Reshaping a minibinder for 5-hydroxyisourate hydrolase

The target, 5-hydroxyisourate hydrolase from Saccharomycetales: MSRDYITCHILDTVTGLPAPKVRVELSRLQNGEEIPIATGHTDNDGRISNWESARVTSVIPGAHKIKFETGPYLSSKTKGEVFFPVVEVVFVVSDPPQAHYHIPLLLSNYSYSTYRGS

The starting design, a 63-residue minibinder: PTQEELDDMEEELLDREILKLSRKFNKANGGKVDPESSAKLNGMLQELIASIQAMFAAIRAAQ

The two are predicted to dock like this:
């Protein structure tokens, strides 16, 4: 399997295009602490299929967080006005884990949404 | 097809249809990005997503 265990994706619903080059951080949440797992940037299709700082080939059950650094991306489009400098999505890796977790972000200037991807 | 192949097909269709609907809405809506317009588009996108996910759930169940 070539994709990492946890992947993500950003679609810009204002432009109707993917959001490339957005920095993203993946972490695990444990006992009130944030434990870094990996970082990367979305590609030309708005995806992280493989993280840049480390490969994510296994997971520990529990709460996880994806932090999308949306500020620079939105700033470049809105003449510096940014309502969402960061978007964070917390999700649960079950015990036992599912085969894969995909976290999409549908991003606009004054709203966003997510859903459980495949 | 493998589960990974089905996952890829579903995400490709979702990407295409989400972006297409967003462009059609924004063109018809004069490019407005105010909270009310954004909420309407988000509602339409959630319906589209549910429809595509239901289709792939049926495909997976038939295997």
């Amino acid at each position: 399997m070539s994709r990492d265990y946890i992947t993500c994706h950003i679609l810009d619903t204002v432009t109707g295009l993917p959001a490339p080059k957005v920095r993203v951080e993946l972490s695990r949440l444990q006992n009130g602490e944030e434990i870094p797992i990996a970082t990367g940037h979305t590609d030309n299709d708005g995806r992280i299929s493989n993280w840049e700082s480390a490969r994510v080939t296994s997971v520990i059950p529990g709460a996880h967080k994806i932090k999308f650094e949306t500020g620079p991306y939105l700033s470049s489009k809105t003449k510096g006005e940014v309502f969402f400098p960061v978007v964070e999505v917390v999700f649960v890796v079950s015990d036992p884990p599912q085969a894969h977790y995909h976290i999409p972000l549908l991003l606009s200037n004054y709203s966003y949404s997510t859903y459980r991807g495949s | 097809p493998t589960q990974e192949e089905l996952d890829d097909m579903e995400e490709e269709l979702l990407d295409r249809e989400i972006l297409k609907l967003s462009r059609k809405f924004n063109k018809a809506n004069g490019g407005k990005v105010d909270p009310e317009s954004s909420a309407k588009l988000n509602g339409m996108l959630q319906e589209l997503i549910a429809s595509i996910q239901a289709m792939f759930a049926a495909i997976r169940a038939a295997q």

The site on the target combined strand residues, including H9, L11, G16, L17, P18, R47, H102 and L106, with loop residues: R3, T13 to T15, and the stretch from S108 to S118. The binder met it with two helices and a connecting loop. Its first helix ran from the target's R3 across the strands to V14, while its second lay against the target's T13, S113, Y115 and R116.

All structures and outcomes here were computed, so they are predictions of binding and not measurements. Each variant was compared with its parent, the best design up to that point.

The first variant, E11Y, underperformed the starting design in silico. On the binder's first helix, E11 had rested against the target's H102 and hydrogen bonded to the backbone of S118. Tyrosine kept only the H102 contact, and farther along, the binder's L19 lost target P18 and its N26 lost a bond to the T13 backbone. The bulky ring may have disturbed how the helix sat, and the swap was dropped.

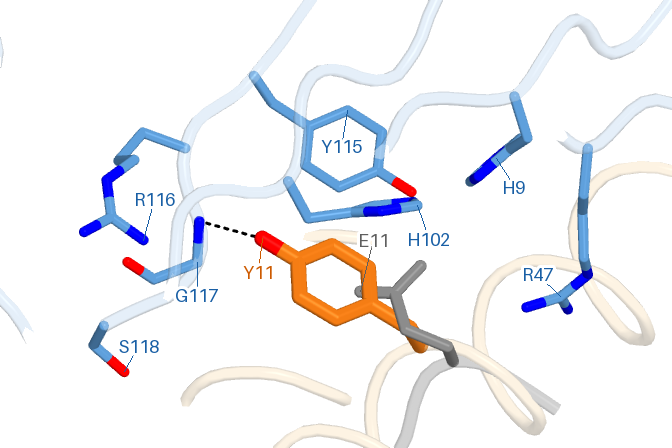
E11Y near target H9, R47, H102 and S118, with the old side chain in gray, the new one in orange and target residues in blue. Only one of the repeated predictions is pictured each time, with dashes for its possible hydrogen bonds; a bond that most other predictions lack is treated as absent in the text.

D7N was predicted to be tolerated, with no real gain. Removing this charge from the first helix broke a salt bridge to the target's R3 but preserved contact with S118. The binder's E4 and D8 also paired with R3, which may have made that bridge dispensable. The parent stayed as it was.

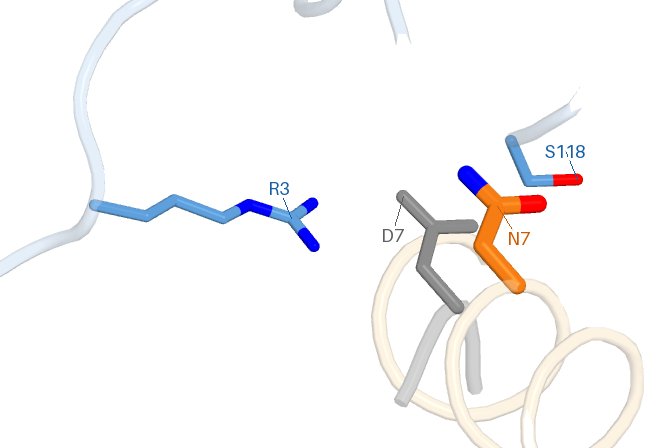
D7N beside target R3 and S118.

With P35A, the modelled interaction was essentially unchanged. Neither proline nor alanine made a lasting target contact from this spot at the start of the binder's second helix, so there was little to gain or lose. Proline remained.

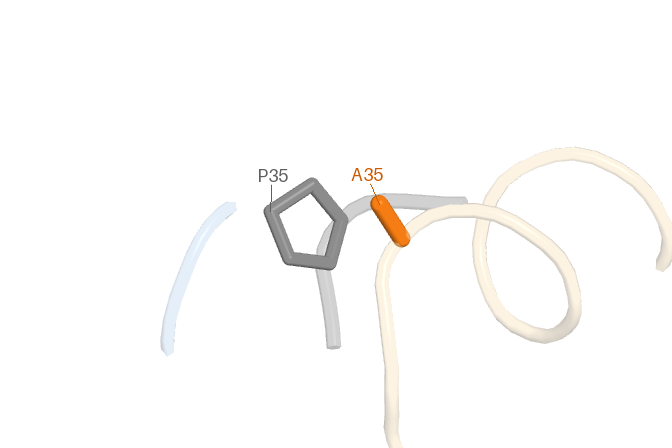
P35A, with no target residue close enough to be drawn.

L19F/D34T made the modelled interaction stronger. On the first helix, phenylalanine covered the same target patch as leucine had (L11, G16, L17 and P18), a largely nonpolar surface that could suit a broad ring. In the binder's loop, D34 had made no steady contact, whereas T34 grazed target Y110. Nearby, the binder's V33 gained contacts with target N109 and Y110, and its S38 also reached Y110, although D15 lost touch with target L11. Either swap could have been responsible, and both went into the new parent.

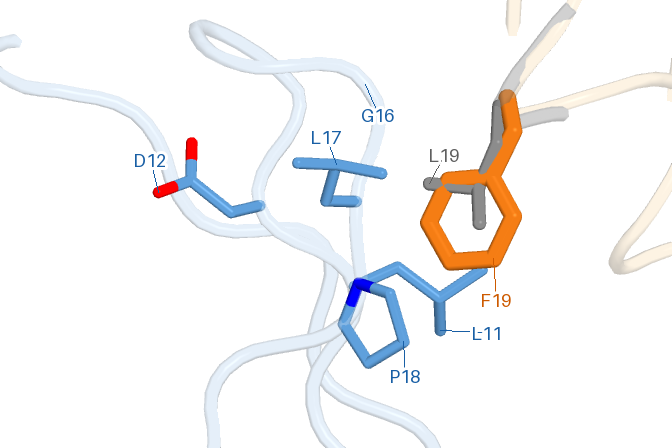
L19F among target L11, G16, L17 and P18.

L14E performed about as well as the parent in silico. The binder's leucine had leaned on target Y115, and glutamate kept that contact while adding a hydrogen bond. Meanwhile, binder I18 lost Y115 and binder D15 regained target L11. These changes may have cancelled out, and the swap was not kept.

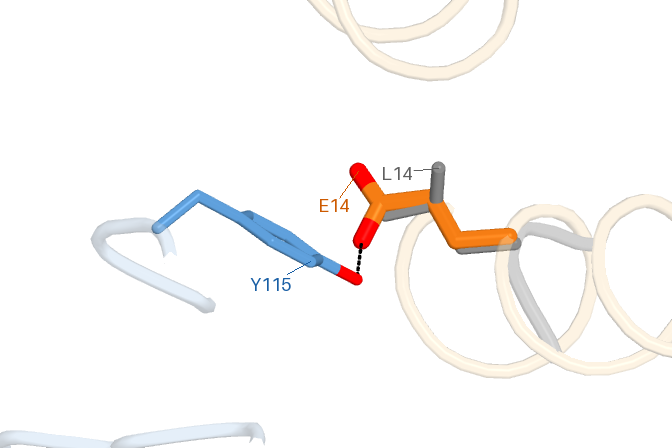
L14E next to target Y115.

N26L was predicted to be severely damaging. Near the end of the first helix, the binder's asparagine had hydrogen bonded to the backbone of target T13 and V14. Leucine is similar in size, but its side chain cannot form such bonds, and it only brushed V14. The binder's S38 also lost target Y110. The exposed backbone of this target loop seemed to need a polar partner, so N26 stayed.

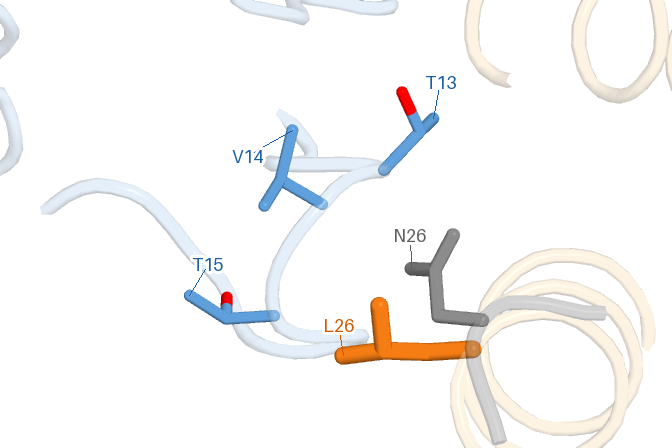
N26L beside the target loop of T13, V14 and T15.

E11D outperformed the parent in silico. In this parent, the binder's E11 lay against target R47, formed a salt bridge with it and hydrogen bonded to H102. Aspartate retained only the salt bridge, so the contacts alone did not explain the gain. One possibility is that a shorter acid gives up less freedom of movement when it pairs with the arginine. D11 was carried forward.

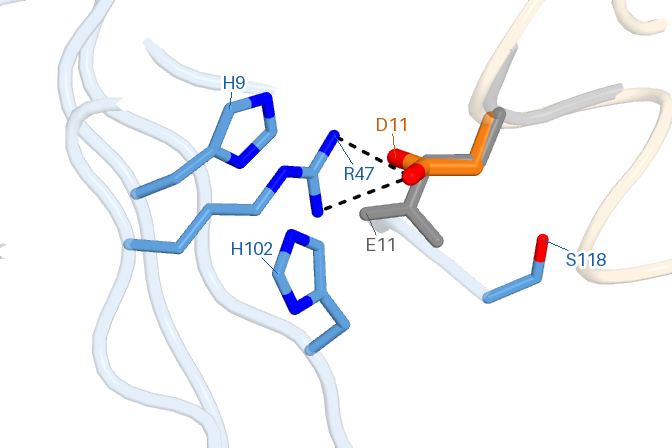
E11D with target H9, R47, H102 and S118.

Swapping in isoleucine with L14I left the predicted binding about level. The new side chain touched target Y115 just as leucine had, while binder I18 again lost Y115 and binder D15 picked up target L11. With both an acid and a branched hydrophobe tolerated, position 14 appeared undemanding. The parent kept its leucine.

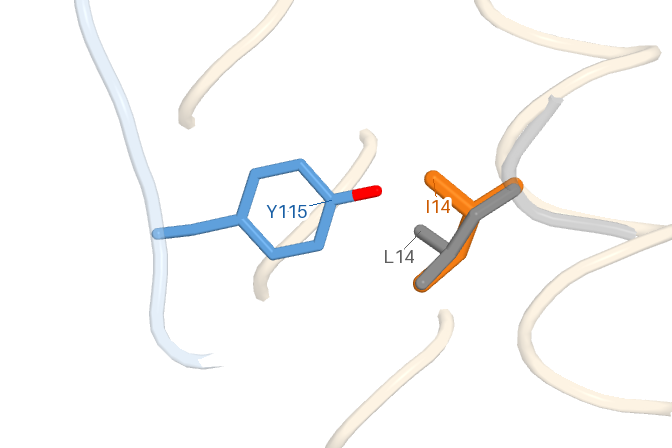
L14I next to target Y115.

Under D7I/D11Y, the modelled interaction became much weaker. Isoleucine at binder position 7 lost contact with target S118. Tyrosine at 11 gave up the R47 salt bridge, instead lying against target H102, Y115 and G117 and bonding to the backbone of H102 and G117. The binder's R60 also gained a bond to S118. The new contacts evidently did not make up for the losses. This fit the earlier result for tyrosine at 11, though D7I may have contributed, and neither swap was kept.

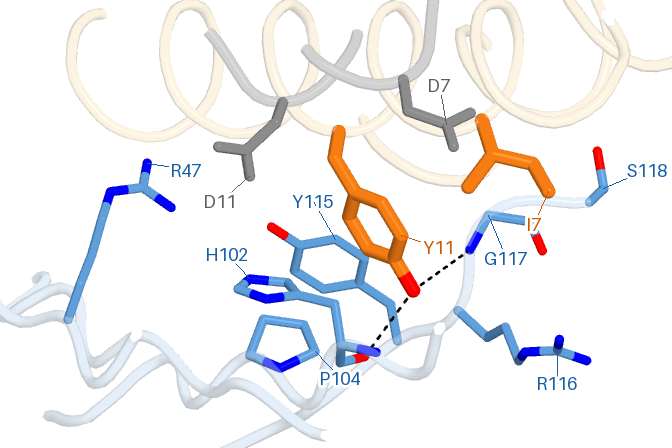
D7I/D11Y near target R47, H102, Y115, G117 and S118.

V33L fell far behind the parent in silico. From the binder's loop, valine had touched target V14, N109 and Y110, but leucine reached only V14. Although both are hydrophobic, valine is shorter and branches closer to the backbone, a shape that probably fit better between these two target loops. V33 was retained.

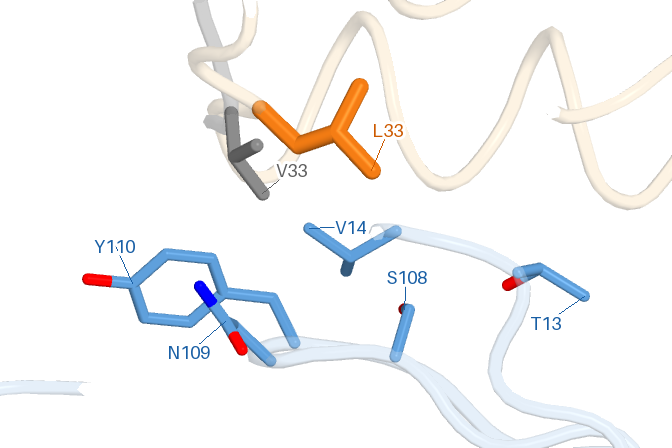
V33L among target V14, S108, N109 and Y110.

S22T/N42K was also predicted to be highly damaging. Threonine on the first helix kept serine's contact with target T13 and added G16. On the second helix, lysine still touched target S113 but lacked the hydrogen bond asparagine had made. The binder's Q46 lost its own bond to S113, and its N26 lost the bond to the T13 backbone. Crowding by the extra methyl group or a poor fit for the long, positive lysine could each account for this. Both were discarded.

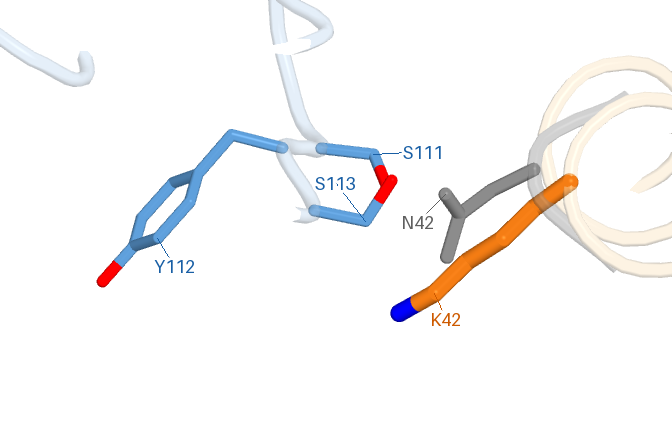
N42K facing target S111, Y112 and S113.

D15L weakened the modelled interaction. In the middle of the first helix, the binder's aspartate had hydrogen bonded to target H9 and formed a salt bridge with R47. Leucine replaced these with nonpolar contacts to target H9 and L11. Leaving the histidine and arginine without a polar partner here probably cost more than the packing returned, and the parent was unchanged.

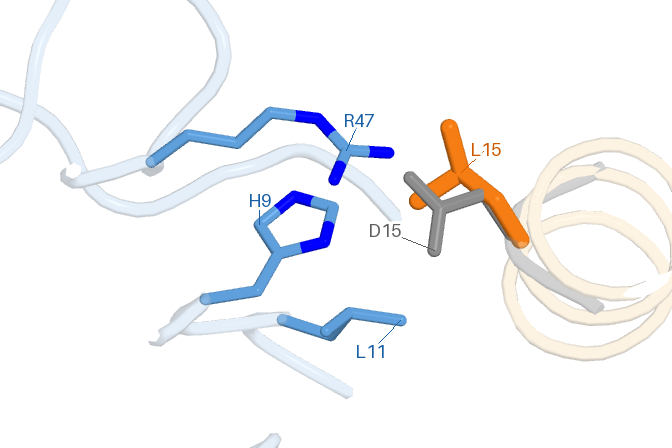
D15L with target H9, L11 and R47.

The pair N42D/I49V was predicted to be advantageous. Both swaps lay on the binder's second helix, and both preserved existing contacts: aspartate hydrogen bonded to target S113, and valine sat against Y115. A carboxylate can be a stronger hydrogen bond acceptor than an amide, and a smaller hydrophobe might let the helix settle closer, but the contacts gave no clear reason for the gain. The two entered the parent together.

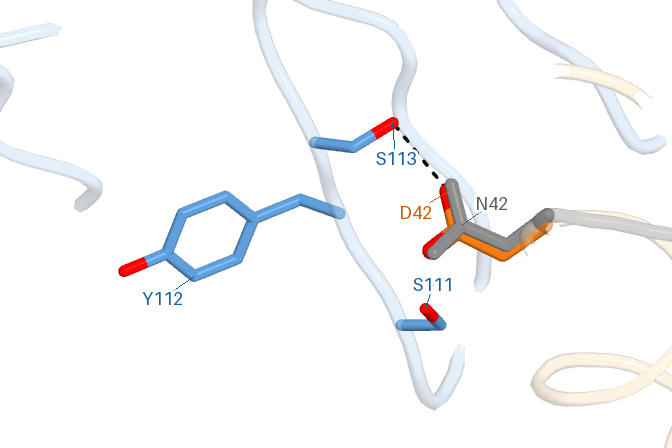
N42D facing target S111, Y112 and S113.

S38L/D42S underperformed by a wide margin in silico. Early in the second helix, S38 had touched only target Y110, whereas leucine spread across V14, S108, N109 and Y110. At the same time, the binder's V33 lost V14 and Y110, suggesting that leucine had intruded on its space. Serine at 42 lost the hydrogen bond to target S113 and made only glancing contact with it and S111. This variant could not separate the two effects, and it was set aside.

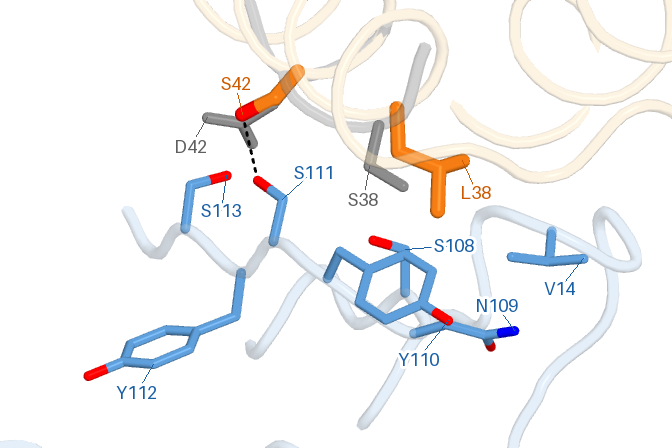
S38L/D42S along target V14 and S108 to S113.

D7N, tried on the current parent, again made no appreciable difference to predicted binding. By now the binder's D7 had no salt bridge to target R3 and simply touched S118, as asparagine also did. The charge seemed unimportant here, and aspartate stayed.

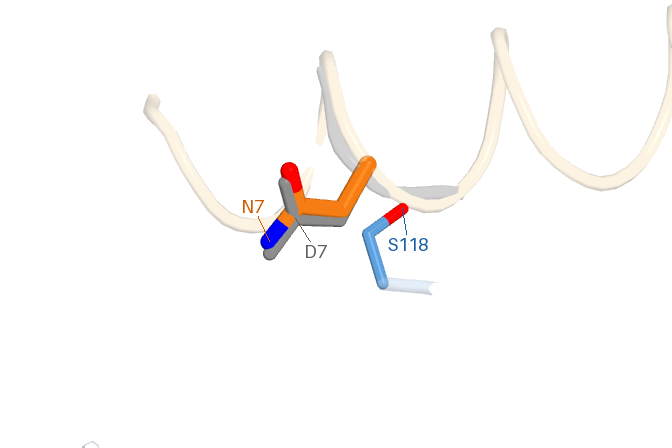
D7N beside target S118.

With F19L/V49I, the modelled interaction was far weaker. These swaps restored two starting residues, and each touched the same target partners as the residue it replaced: L11, G16, L17 and P18 for position 19, and Y115 for position 49. Elsewhere, binder S38 lost target Y110 and binder L45 lost L106, while D15 gained contact with target H9. Side chain size at one or both positions seemed to affect how the second helix sat. F19 and V49 were kept.

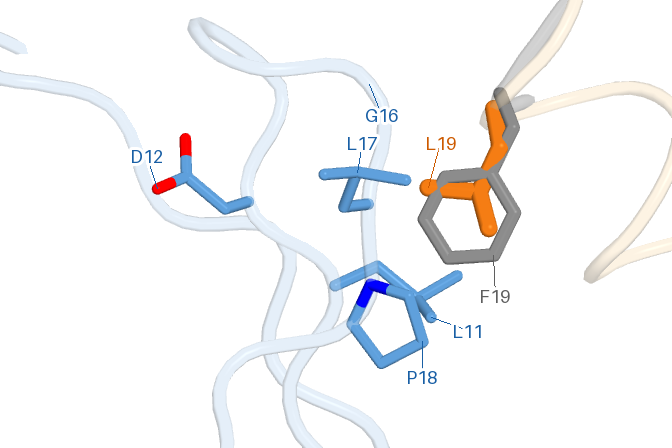
F19L among target L11, G16, L17 and P18.

F19H/R60M was predicted to do heavy damage. Histidine touched target G16 and bonded to its backbone, but abandoned L11, L17 and P18. The binder's R23 lost its hold on that same G16, and its I18 lost target Y115. Near the end of the second helix, methionine gave up only R60's faint contact with target S118. A polar ring on a nonpolar patch was the likelier culprit, though it was not tested alone. Neither swap survived.

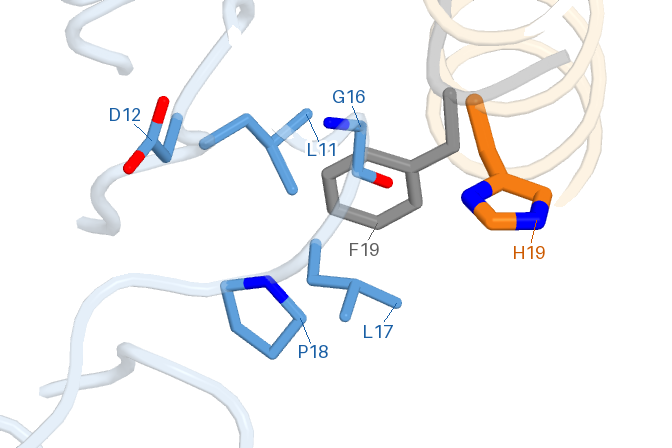
F19H among target L11, G16, L17 and P18.

D15T strengthened the modelled interaction. The binder's aspartate had bonded to target H9, touched L11 and formed a salt bridge with R47. Threonine nestled against H9 and L11 and hydrogen bonded to R47, while binder D11 gained a bond to target H102. Its methyl and hydroxyl groups may have suited this mixed surface, offering packing like leucine's without giving up a polar link to the arginine. T15 joined the parent.

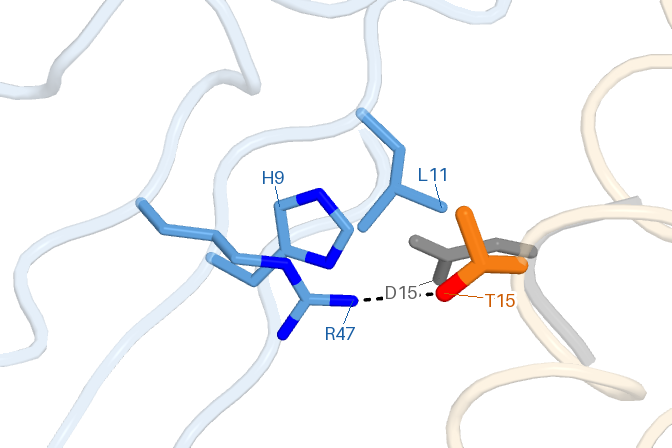
D15T with target H9, L11 and R47.

D42S on its own was predicted to be tolerated, scoring level with the parent. The binder's aspartate had hydrogen bonded to target S113, and serine bonded to S111 instead, so the negative charge appeared optional. Although the parent had changed in between, this pointed to S38L as the main problem in S38L/D42S. D42 stayed.

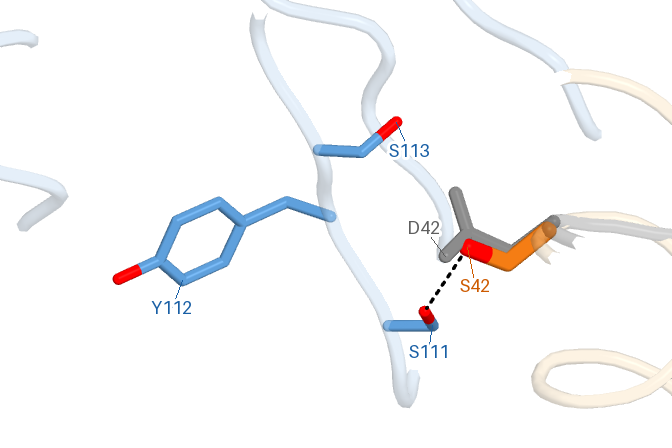
D42S facing target S111, Y112 and S113.

The best design overall carried E11D/D15T/L19F/D34T/N42D/I49V. It far outperformed the starting design in silico, and its interface was predicted with confidence.

The final sequence: PTQEELDDMEDELLTREIFKLSRKFNKANGGKVTPESSAKLDGMLQELVASIQAMFAAIRAAQ

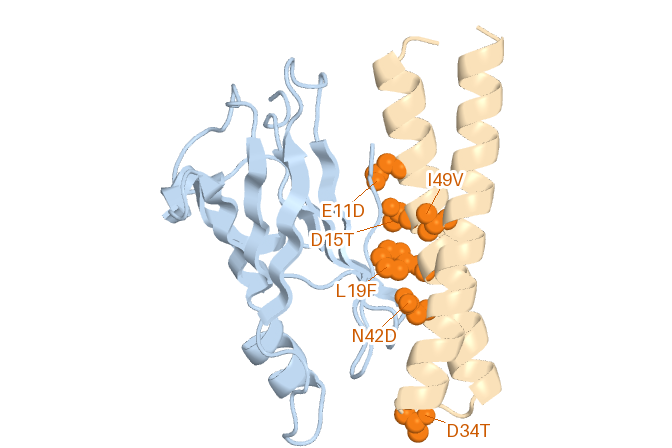
The final complex, with the target in pale blue, the binder in pale orange and the side chains that differ from the start as orange spheres.

Along the binder's first helix, the predictions favored a short acid at 11 to pair with target R47 and H102, and threonine at 15 to cover target H9 and L11 while bonding to R47. Tyrosine at 11 and leucine at 15 were both disfavored. At 19, they favored phenylalanine over the target's L11, G16, L17 and P18, although every swap there came with a second change. Asparagine at 26 was much preferred to leucine, even though its bonds to the target backbone were not among the final model's steady contacts.

In the loop and second helix, the predictions favored compact side chains: valine at 33 against target V14, N109 and Y110, serine at 38 beside Y110, and a small hydrogen-bonding residue at 42 facing S111 or S113. Valine at 49, against target Y115, was favored too, but was never tested alone. Binder positions 7, 14 and 35 accepted the single swaps tried. The changes to avoid, by these predictions, were added bulk at 33 and probably 38, and the pairs that put histidine at 19 or threonine at 22 with lysine at 42. On this target, a side chain's fit and its polar partners appeared to matter more than how many residues it touched.